User: An exposed aspartate sits amid aromatic and aliphatic side chains on the helices of my target, a hemerythrin-like domain-containing protein from Bacillota.

Target: MRAEFDESLVTGNEMIDSQHKELIDKINKLLDSCETSKDKVVSVKTLDYLADYTEFHFGEEEKLQEEITYPGVEKHKEEHEKLRQVVRDLYNMLEEEEGPSAAFVEAVNKNVVEWLYNHIKTFDRSVAEYKFMHENGERL

Starting nanobody, numbered sequentially: QLQLVESGGGLVQAGGSMRLSCAASGTVSPGVMGWHRQAPGKQRELVAKIFALRTEYDDSVKGRFTISRDNTKNTVYLQMNSLKVEDTAVYYCAAGENALSDFAYWGQGTQVTVSS

Folding the sequences together gives this model.
Amino acid sequence: MRAEFDESLVTGNEMIDSQHKELIDKINKLLDSCETSKDKVVSVKTLDYLADYTEFHFGEEEKLQEEITYPGVEKHKEEHEKLRQVVRDLYNMLEEEEGPSAAFVEAVNKNVVEWLYNHIKTFDRSVAEYKFMHENGERL
Amino acid sequence: QLQLVESGGGLVQAGGSMRLSCAASGTVSPGVMGWHRQAPGKQRELVAKIFALRTEYDDSVKGRFTISRDNTKNTVYLQMNSLKVEDTAVYYCAAGENALSDFAYWGQGTQVTVSS
Repeated sequence: MRAEFDESLVTGNEMIDSQHKELIDKINKLLDSCETSKDKVVSVKTLDYLADYTEFHFGEEEKLQEEITYPGVEKHKEEHEKLRQVVRDLYNMLEEEEGPSAAFVEAVNKNVVEWLYNHIKTFDRSVAEYKFMHENGERL
Repeated sequence: QLQLVESGGGLVQAGGSMRLSCAASGTVSPGVMGWHRQAPGKQRELVAKIFALRTEYDDSVKGRFTISRDNTKNTVYLQMNSLKVEDTAVYYCAAGENALSDFAYWGQGTQVTVSS
């Protein structure tokens, strides 16, 4: 029911790992708010906070990718846009359902939490590995 | 910590359009930005606000005003179309540190005058 930052999510980059922990915390706060309140306004504000941090995090990842000339930047940006659309869909669900429903909670778990885990394990880890190798000059 | 610089105000005929801009700079990246206005003899009122992925509007401006944000510059815009004399006011840019914050940072204001 709640996301956890475990060793399977460690990328090895301190900034990225720290921001992923904060993202997970904000996702869990959204899920917690759905258990304690059915008020649409509470859920919208909590989602606003998650969306705000998500944009900050995406900005920091894209800045890192530019700094190291990461060749996969366009694919990474496409993945970020997919999450933006998921969040927009979550806002629509809150409006249509007048608050957090079981379907809203399922969508957060399925479309945000699972996305985040797969994104970290595939895309963010690859960026961190590229940065390490680029700075050490040993391999491409 | 956060400075707001407004631009774009002035005189416009009723039915016309005008675009306001507000650039935010400083050590804090604002999570919420917005526009308020104060007409002569009235209280300051919210016009529009923008979060990372959603917007809110006062009912009196829905369909006529559009708030937008440049994701790279922390700059917010207010496109005002189909302007009415009743839109005449000093328009203030405002910002909060995060999406949960009240507006703590305010610009100096820019005058918008709509003539009939």

Where do they meet?

Model: That aspartate, target D48, touches binder F51 and R54 in CDR2 and A99 in CDR3. All structures and binding changes here come from a model's predictions of the interface, not from measurements.

User: What does L53->F do in CDR2?

Model: Binder L53 rests against target A51 and V87. The predicted effect is negative. The variant cannot be placed reliably on the target, so contacts offer no explanation.

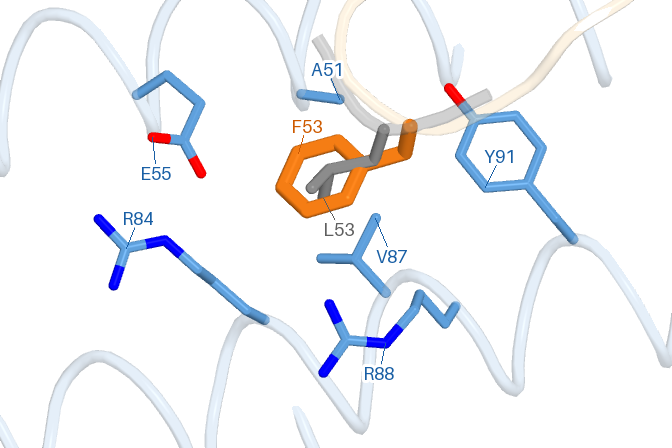
L53->F is shown with the old side chain gray, the new one orange, and target residues including A51 and V87 blue. These views use one predicted model apiece and draw its polar contacts as dashes; a bond that most other predictions lack is treated as absent in the text.

User: What about A99->G with S101->D in CDR3?

Model: Binder A99 touches target D48, while S101 has no stable partner. The predicted effect is positive, making this the running best. The nanobody shifts: its G99 grazes target Y49, its L100 gains target D48, and its D101 stays unengaged. The repositioning may help, but neither swap can be credited alone.

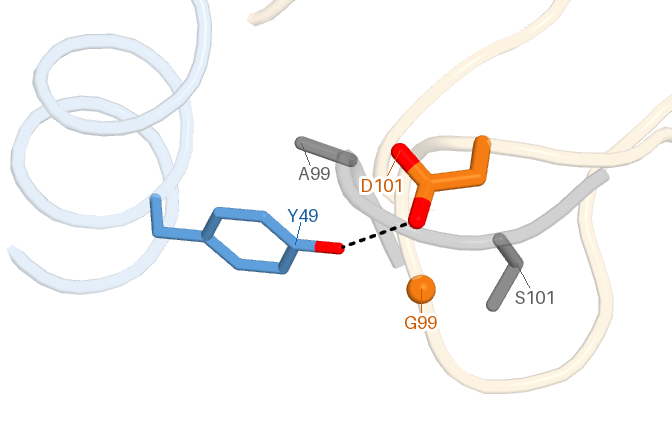
A99->G and S101->D appear near target Y49, with the old binder laid onto the new pose.

User: And G31->L in CDR1?

Model: Binder G31 only brushes target D52. This swap has a strongly negative predicted effect. Leucine makes the same faint contact, leaving the drop unexplained, though the loop may need glycine's small size or backbone freedom.

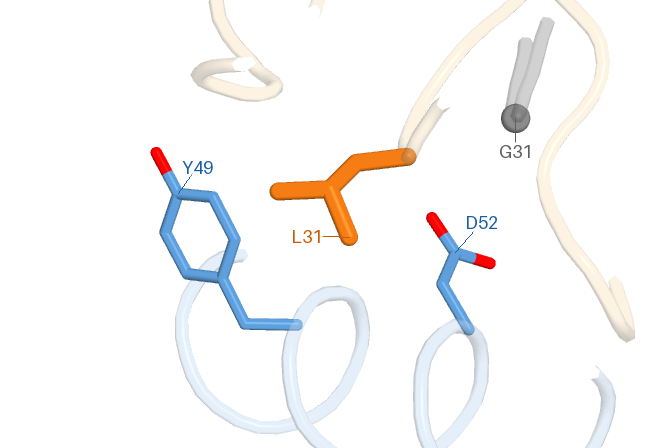
G31->L is shown beside target Y49 and D52.

User: How does F51->R with N98->L fare?

Model: Binder F51 lies against target D48, and N98 in CDR3 now lacks a steady contact. The predicted effect is positive, and both swaps join the running best. Binder R51 forms salt bridges with target D48 and D52, while L98 nestles against target D52, Y53 and F56. The backbone of binder A52 also hydrogen-bonds to target D52, though binder R54 and L100 lose some packing. Pairing the acids and covering the aromatic rings could both contribute.

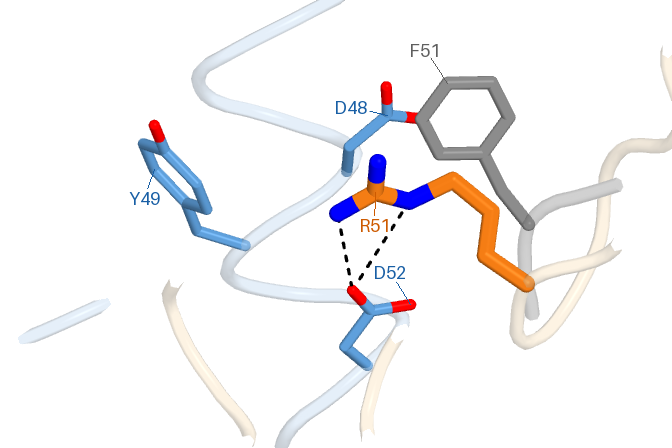
F51->R is shown with target D48, Y49 and D52.

User: What happens with V32->L and R51->G?

Model: Binder V32 in CDR1 has no stable partner, whereas R51 bridges target D48 and D52. Here the predicted effect is strongly negative. Binder L32 remains unengaged and G51 hardly reaches target D52. That aspartate also loses binder L98 and ends up near the like-charged binder D101. Removing the positive charge is a plausible cause, although it is not isolated.

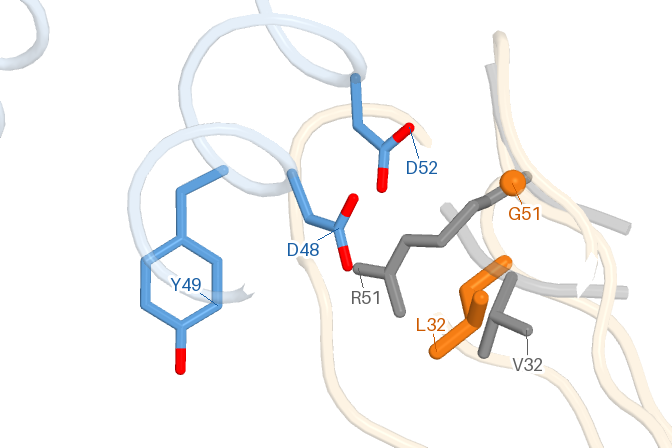
R51->G and V32->L appear with target D48, Y49 and D52.

User: And G99->E in CDR3?

Model: Binder G99 skims target Y49. The predicted effect is neutral, so glycine stays. The glutamate forms a salt bridge with target K26 but also approaches target E22, so attraction and repulsion may cancel.

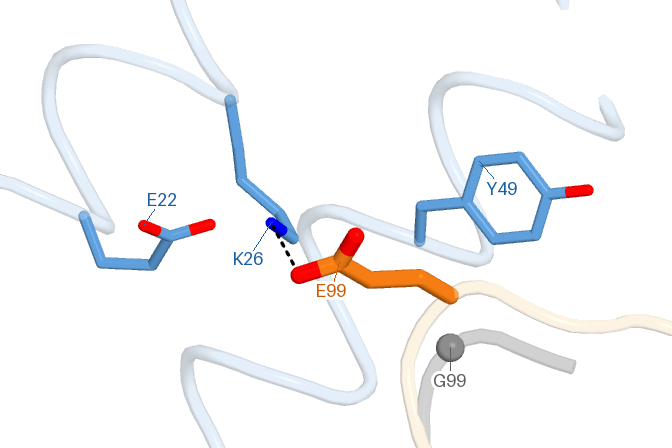
G99->E is shown among target E22, K26 and Y49.

User: What does D101->F do?

Model: In the running best, binder D101 now makes a salt bridge with target K45, and both touches and hydrogen-bonds to target Y49. Predicted binding is essentially unchanged, and aspartate is kept. Phenylalanine lies against target K45, D48 and Y49, perhaps trading polar bonds for packing of similar value.

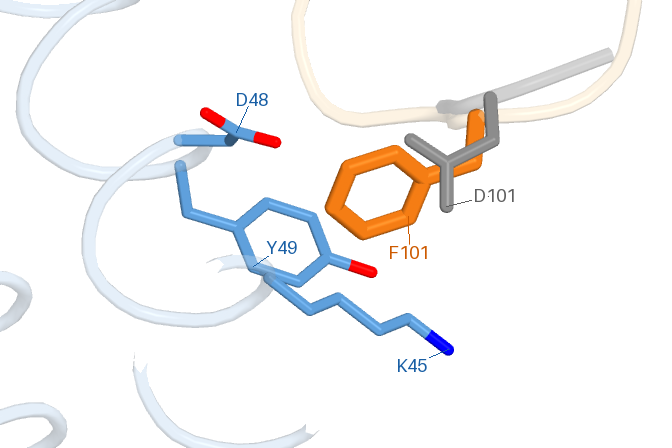
D101->F appears beside target K45, D48 and Y49.

User: How about R51->G with G96->L?

Model: Binder R51 pairs with target D48 and D52, while G96 in CDR3 makes no lasting contact. The predicted effect comes out negative. Binder L96 finds no partner, G51 only grazes target D52, and binder E56 comes close to target D48. The salt bridge to target K45 also disappears. Acids facing each other without the arginine probably contribute.

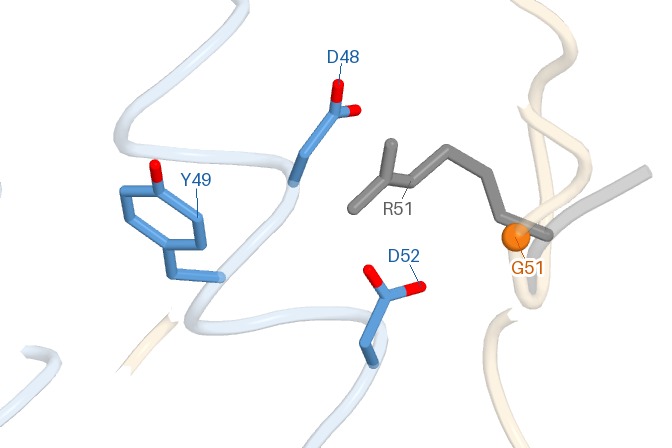
R51->G is shown with target D48, Y49 and D52.

User: And R51->L with R54->L?

Model: Both binder arginines form salt bridges with target D48; R51 also reaches target D52, and R54 leans on target Y91. The predicted effect is sharply negative. No dependable binding arrangement emerges, so the new contacts are unknown. Leucines presumably cannot replace positive charges beside these carboxylates.

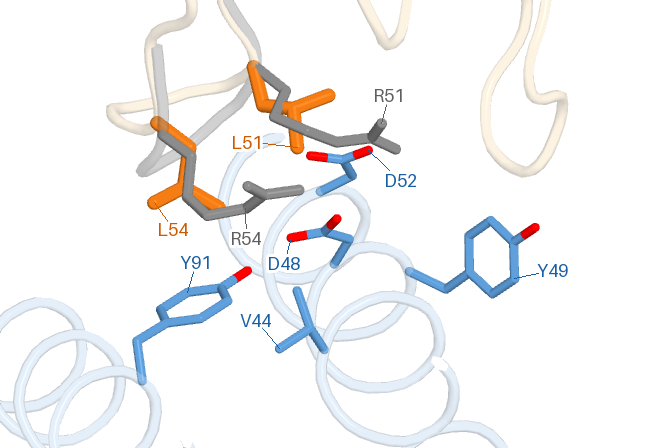
R51->L and R54->L are laid onto the earlier design's pose, near target D48, D52 and Y91.

User: What does L53->F do on the current running best?

Model: Binder L53 now touches target R84, V87, R88 and Y91. This time the predicted effect is positive, and the swap is carried forward. Phenylalanine keeps those partners and adds target A51 and E55, while binder R54 regains target V44. The ring seems to fill the space between helices more fully. The same swap scores against the starting design, so its benefit probably depends on how the intervening swaps seat the loop.

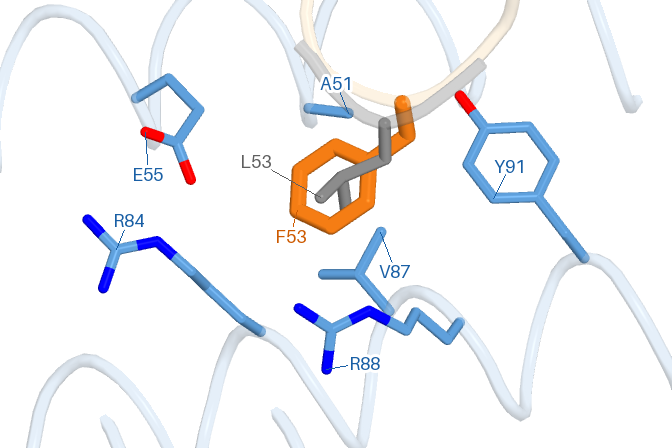
L53->F appears among target A51, E55, R84, V87, R88 and Y91.

User: What about L98->W with D101->G?

Model: Binder L98 covers target D52, Y53 and F56, and D101 holds target K45 and Y49. This variant's predicted effect is negative. Tryptophan keeps target D52 and F56 but misses Y53, glycine has no steady partner, and binder S29 leaves target F56. Either a poorly fitting ring or the lost polar bonds could be responsible.

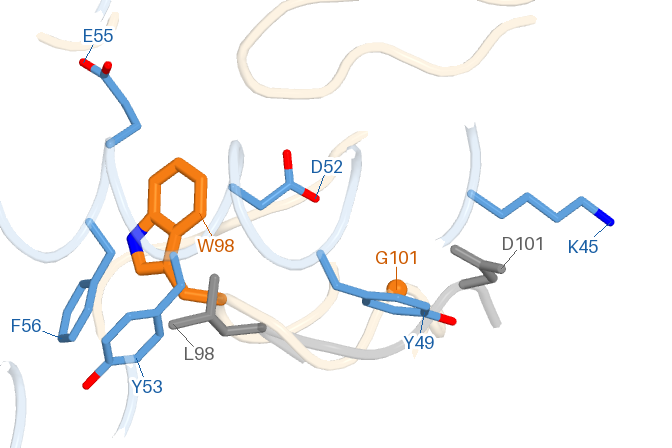
L98->W and D101->G are shown with target K45, Y49, D52, Y53 and F56.

User: And F53->Y with L98->F?

Model: Binder F53 occupies the patch around target V87, while L98 meets target D52, Y53 and F56. Together the swaps have a negative predicted effect. The new tyrosine keeps the ring's contacts and hydrogen-bonds to target E55. However, binder F98 misses target Y53, binder S29 loses target F56, and binder D101 loses its hydrogen bond to target Y49. The added bond apparently does not offset these disturbances.

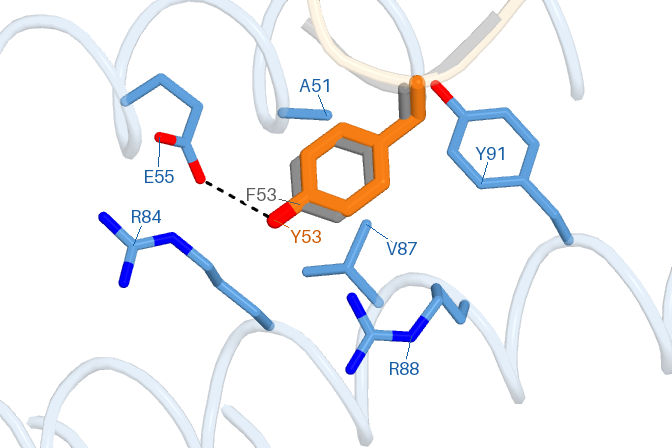
F53->Y is shown with target E55, V87, Y91 and their neighbors.

User: How does L98->F fare with G99->K?

Model: Binder L98 sits on target D52, Y53 and F56, and G99 brushes target Y49. The predicted effect is again negative. Both replacements keep the same partners, so contacts do not explain it. Every variant with an aromatic residue at binder position 98 falls behind, hinting that leucine fits better, but each carries a second swap.

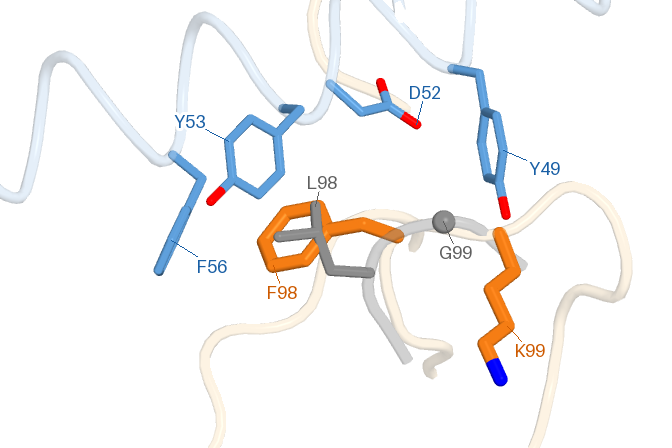
L98->F and G99->K appear near target Y49, D52, Y53 and F56.

User: What of S29->I with L100->R?

Model: Binder S29 in CDR1 touches target F56, and L100 in CDR3 now scarcely reaches target Y49. The predicted effect is negligible, and neither swap is kept. Isoleucine and arginine make the same contacts as before, suggesting tolerant positions at the rim.

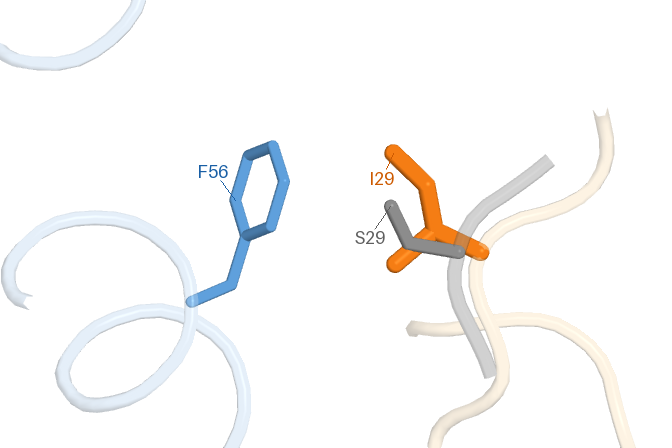
S29->I is shown beside target F56.

User: And R51->G with F53->L?

Model: Binder R51 bridges target D48 and D52, while F53 spans target A51, E55, R84, V87, R88 and Y91. A large negative effect is predicted. Glycine just grazes target D52, and leucine retains only target V87. Weakening charge pairing and packing together likely accounts for the size.

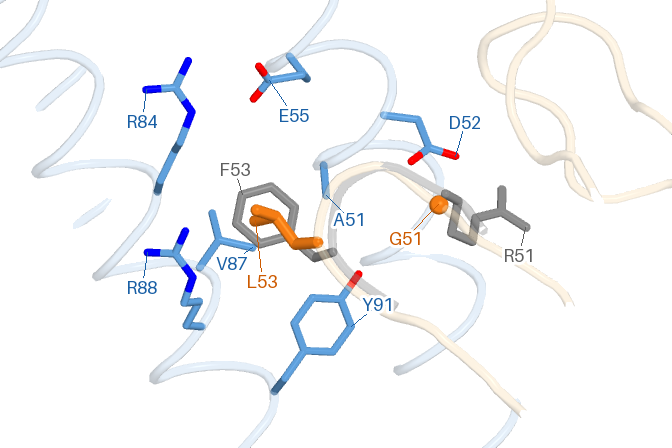
F53->L and R51->G appear with target A51, D52, V87 and Y91.

User: What does S29->T do?

Model: Binder S29 rests on target F56. Predicted binding stays about level, so serine remains. Threonine touches the same ring, and its extra methyl group seems to add little.

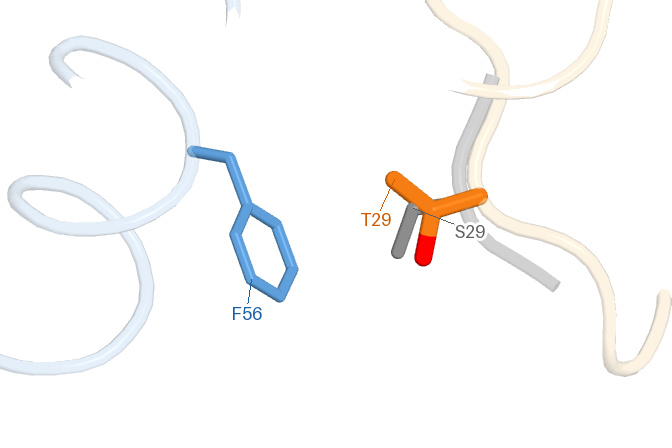
S29->T is shown next to target F56.

User: How about F53->E with R54->K?

Model: Binder F53 covers the patch around target V87, while R54 touches target V44 and Y91 and pairs with D48. The predicted effect is heavily negative. Glutamate forms salt bridges with target R84 and R88, but sits near target E55 and gives up A51, V87 and Y91. Lysine keeps target D48 and Y91 but loses V44, and binder A52 loses its backbone hydrogen bond. The new salt bridges probably cannot repay the lost nonpolar packing, though the two swaps are not separated.

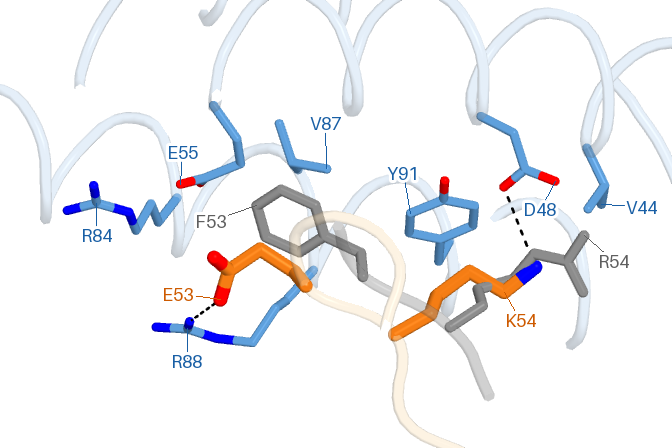
F53->E and R54->K appear among target V44, D48, E55, R84, R88 and Y91.

User: Which design comes out best overall?

Model: The one carrying F51->R, L53->F, N98->L, A99->G and S101->D. Its predicted binding is far better than that of the starting nanobody, and its interface is modelled with confidence.

Sequence: QLQLVESGGGLVQAGGSMRLSCAASGTVSPGVMGWHRQAPGKQRELVAKIRAFRTEYDDSVKGRFTISRDNTKNTVYLQMNSLKVEDTAVYYCAAGELGLDDFAYWGQGTQVTVSS

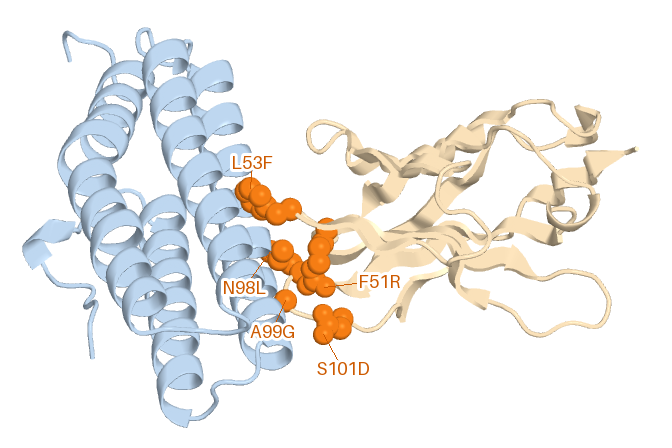
The whole final complex shows the target in pale blue, the binder in pale orange, and side chains that differ from the start as orange spheres.

User: So what does this target want from a binder?

Model: The predictions favor a CDR2 that combines positive charge with an aromatic ring. Binder R51 pairs with target D48 and D52, supported by binder R54 and the backbone of A52. With the other retained swaps present, phenylalanine at binder position 53 suits the patch around target A51, V87 and Y91.

In CDR3, they favor leucine at position 98 against target Y53 and F56, though that evidence comes from paired swaps. Binder position 101 accepts aspartate or phenylalanine beside target K45 and Y49, and binder positions 29 and 100 appear tolerant.

They disfavor variants that remove binder R51, put leucine in place of G31, enlarge L98 to an aromatic residue, or place an acid at position 53, even with target arginines nearby.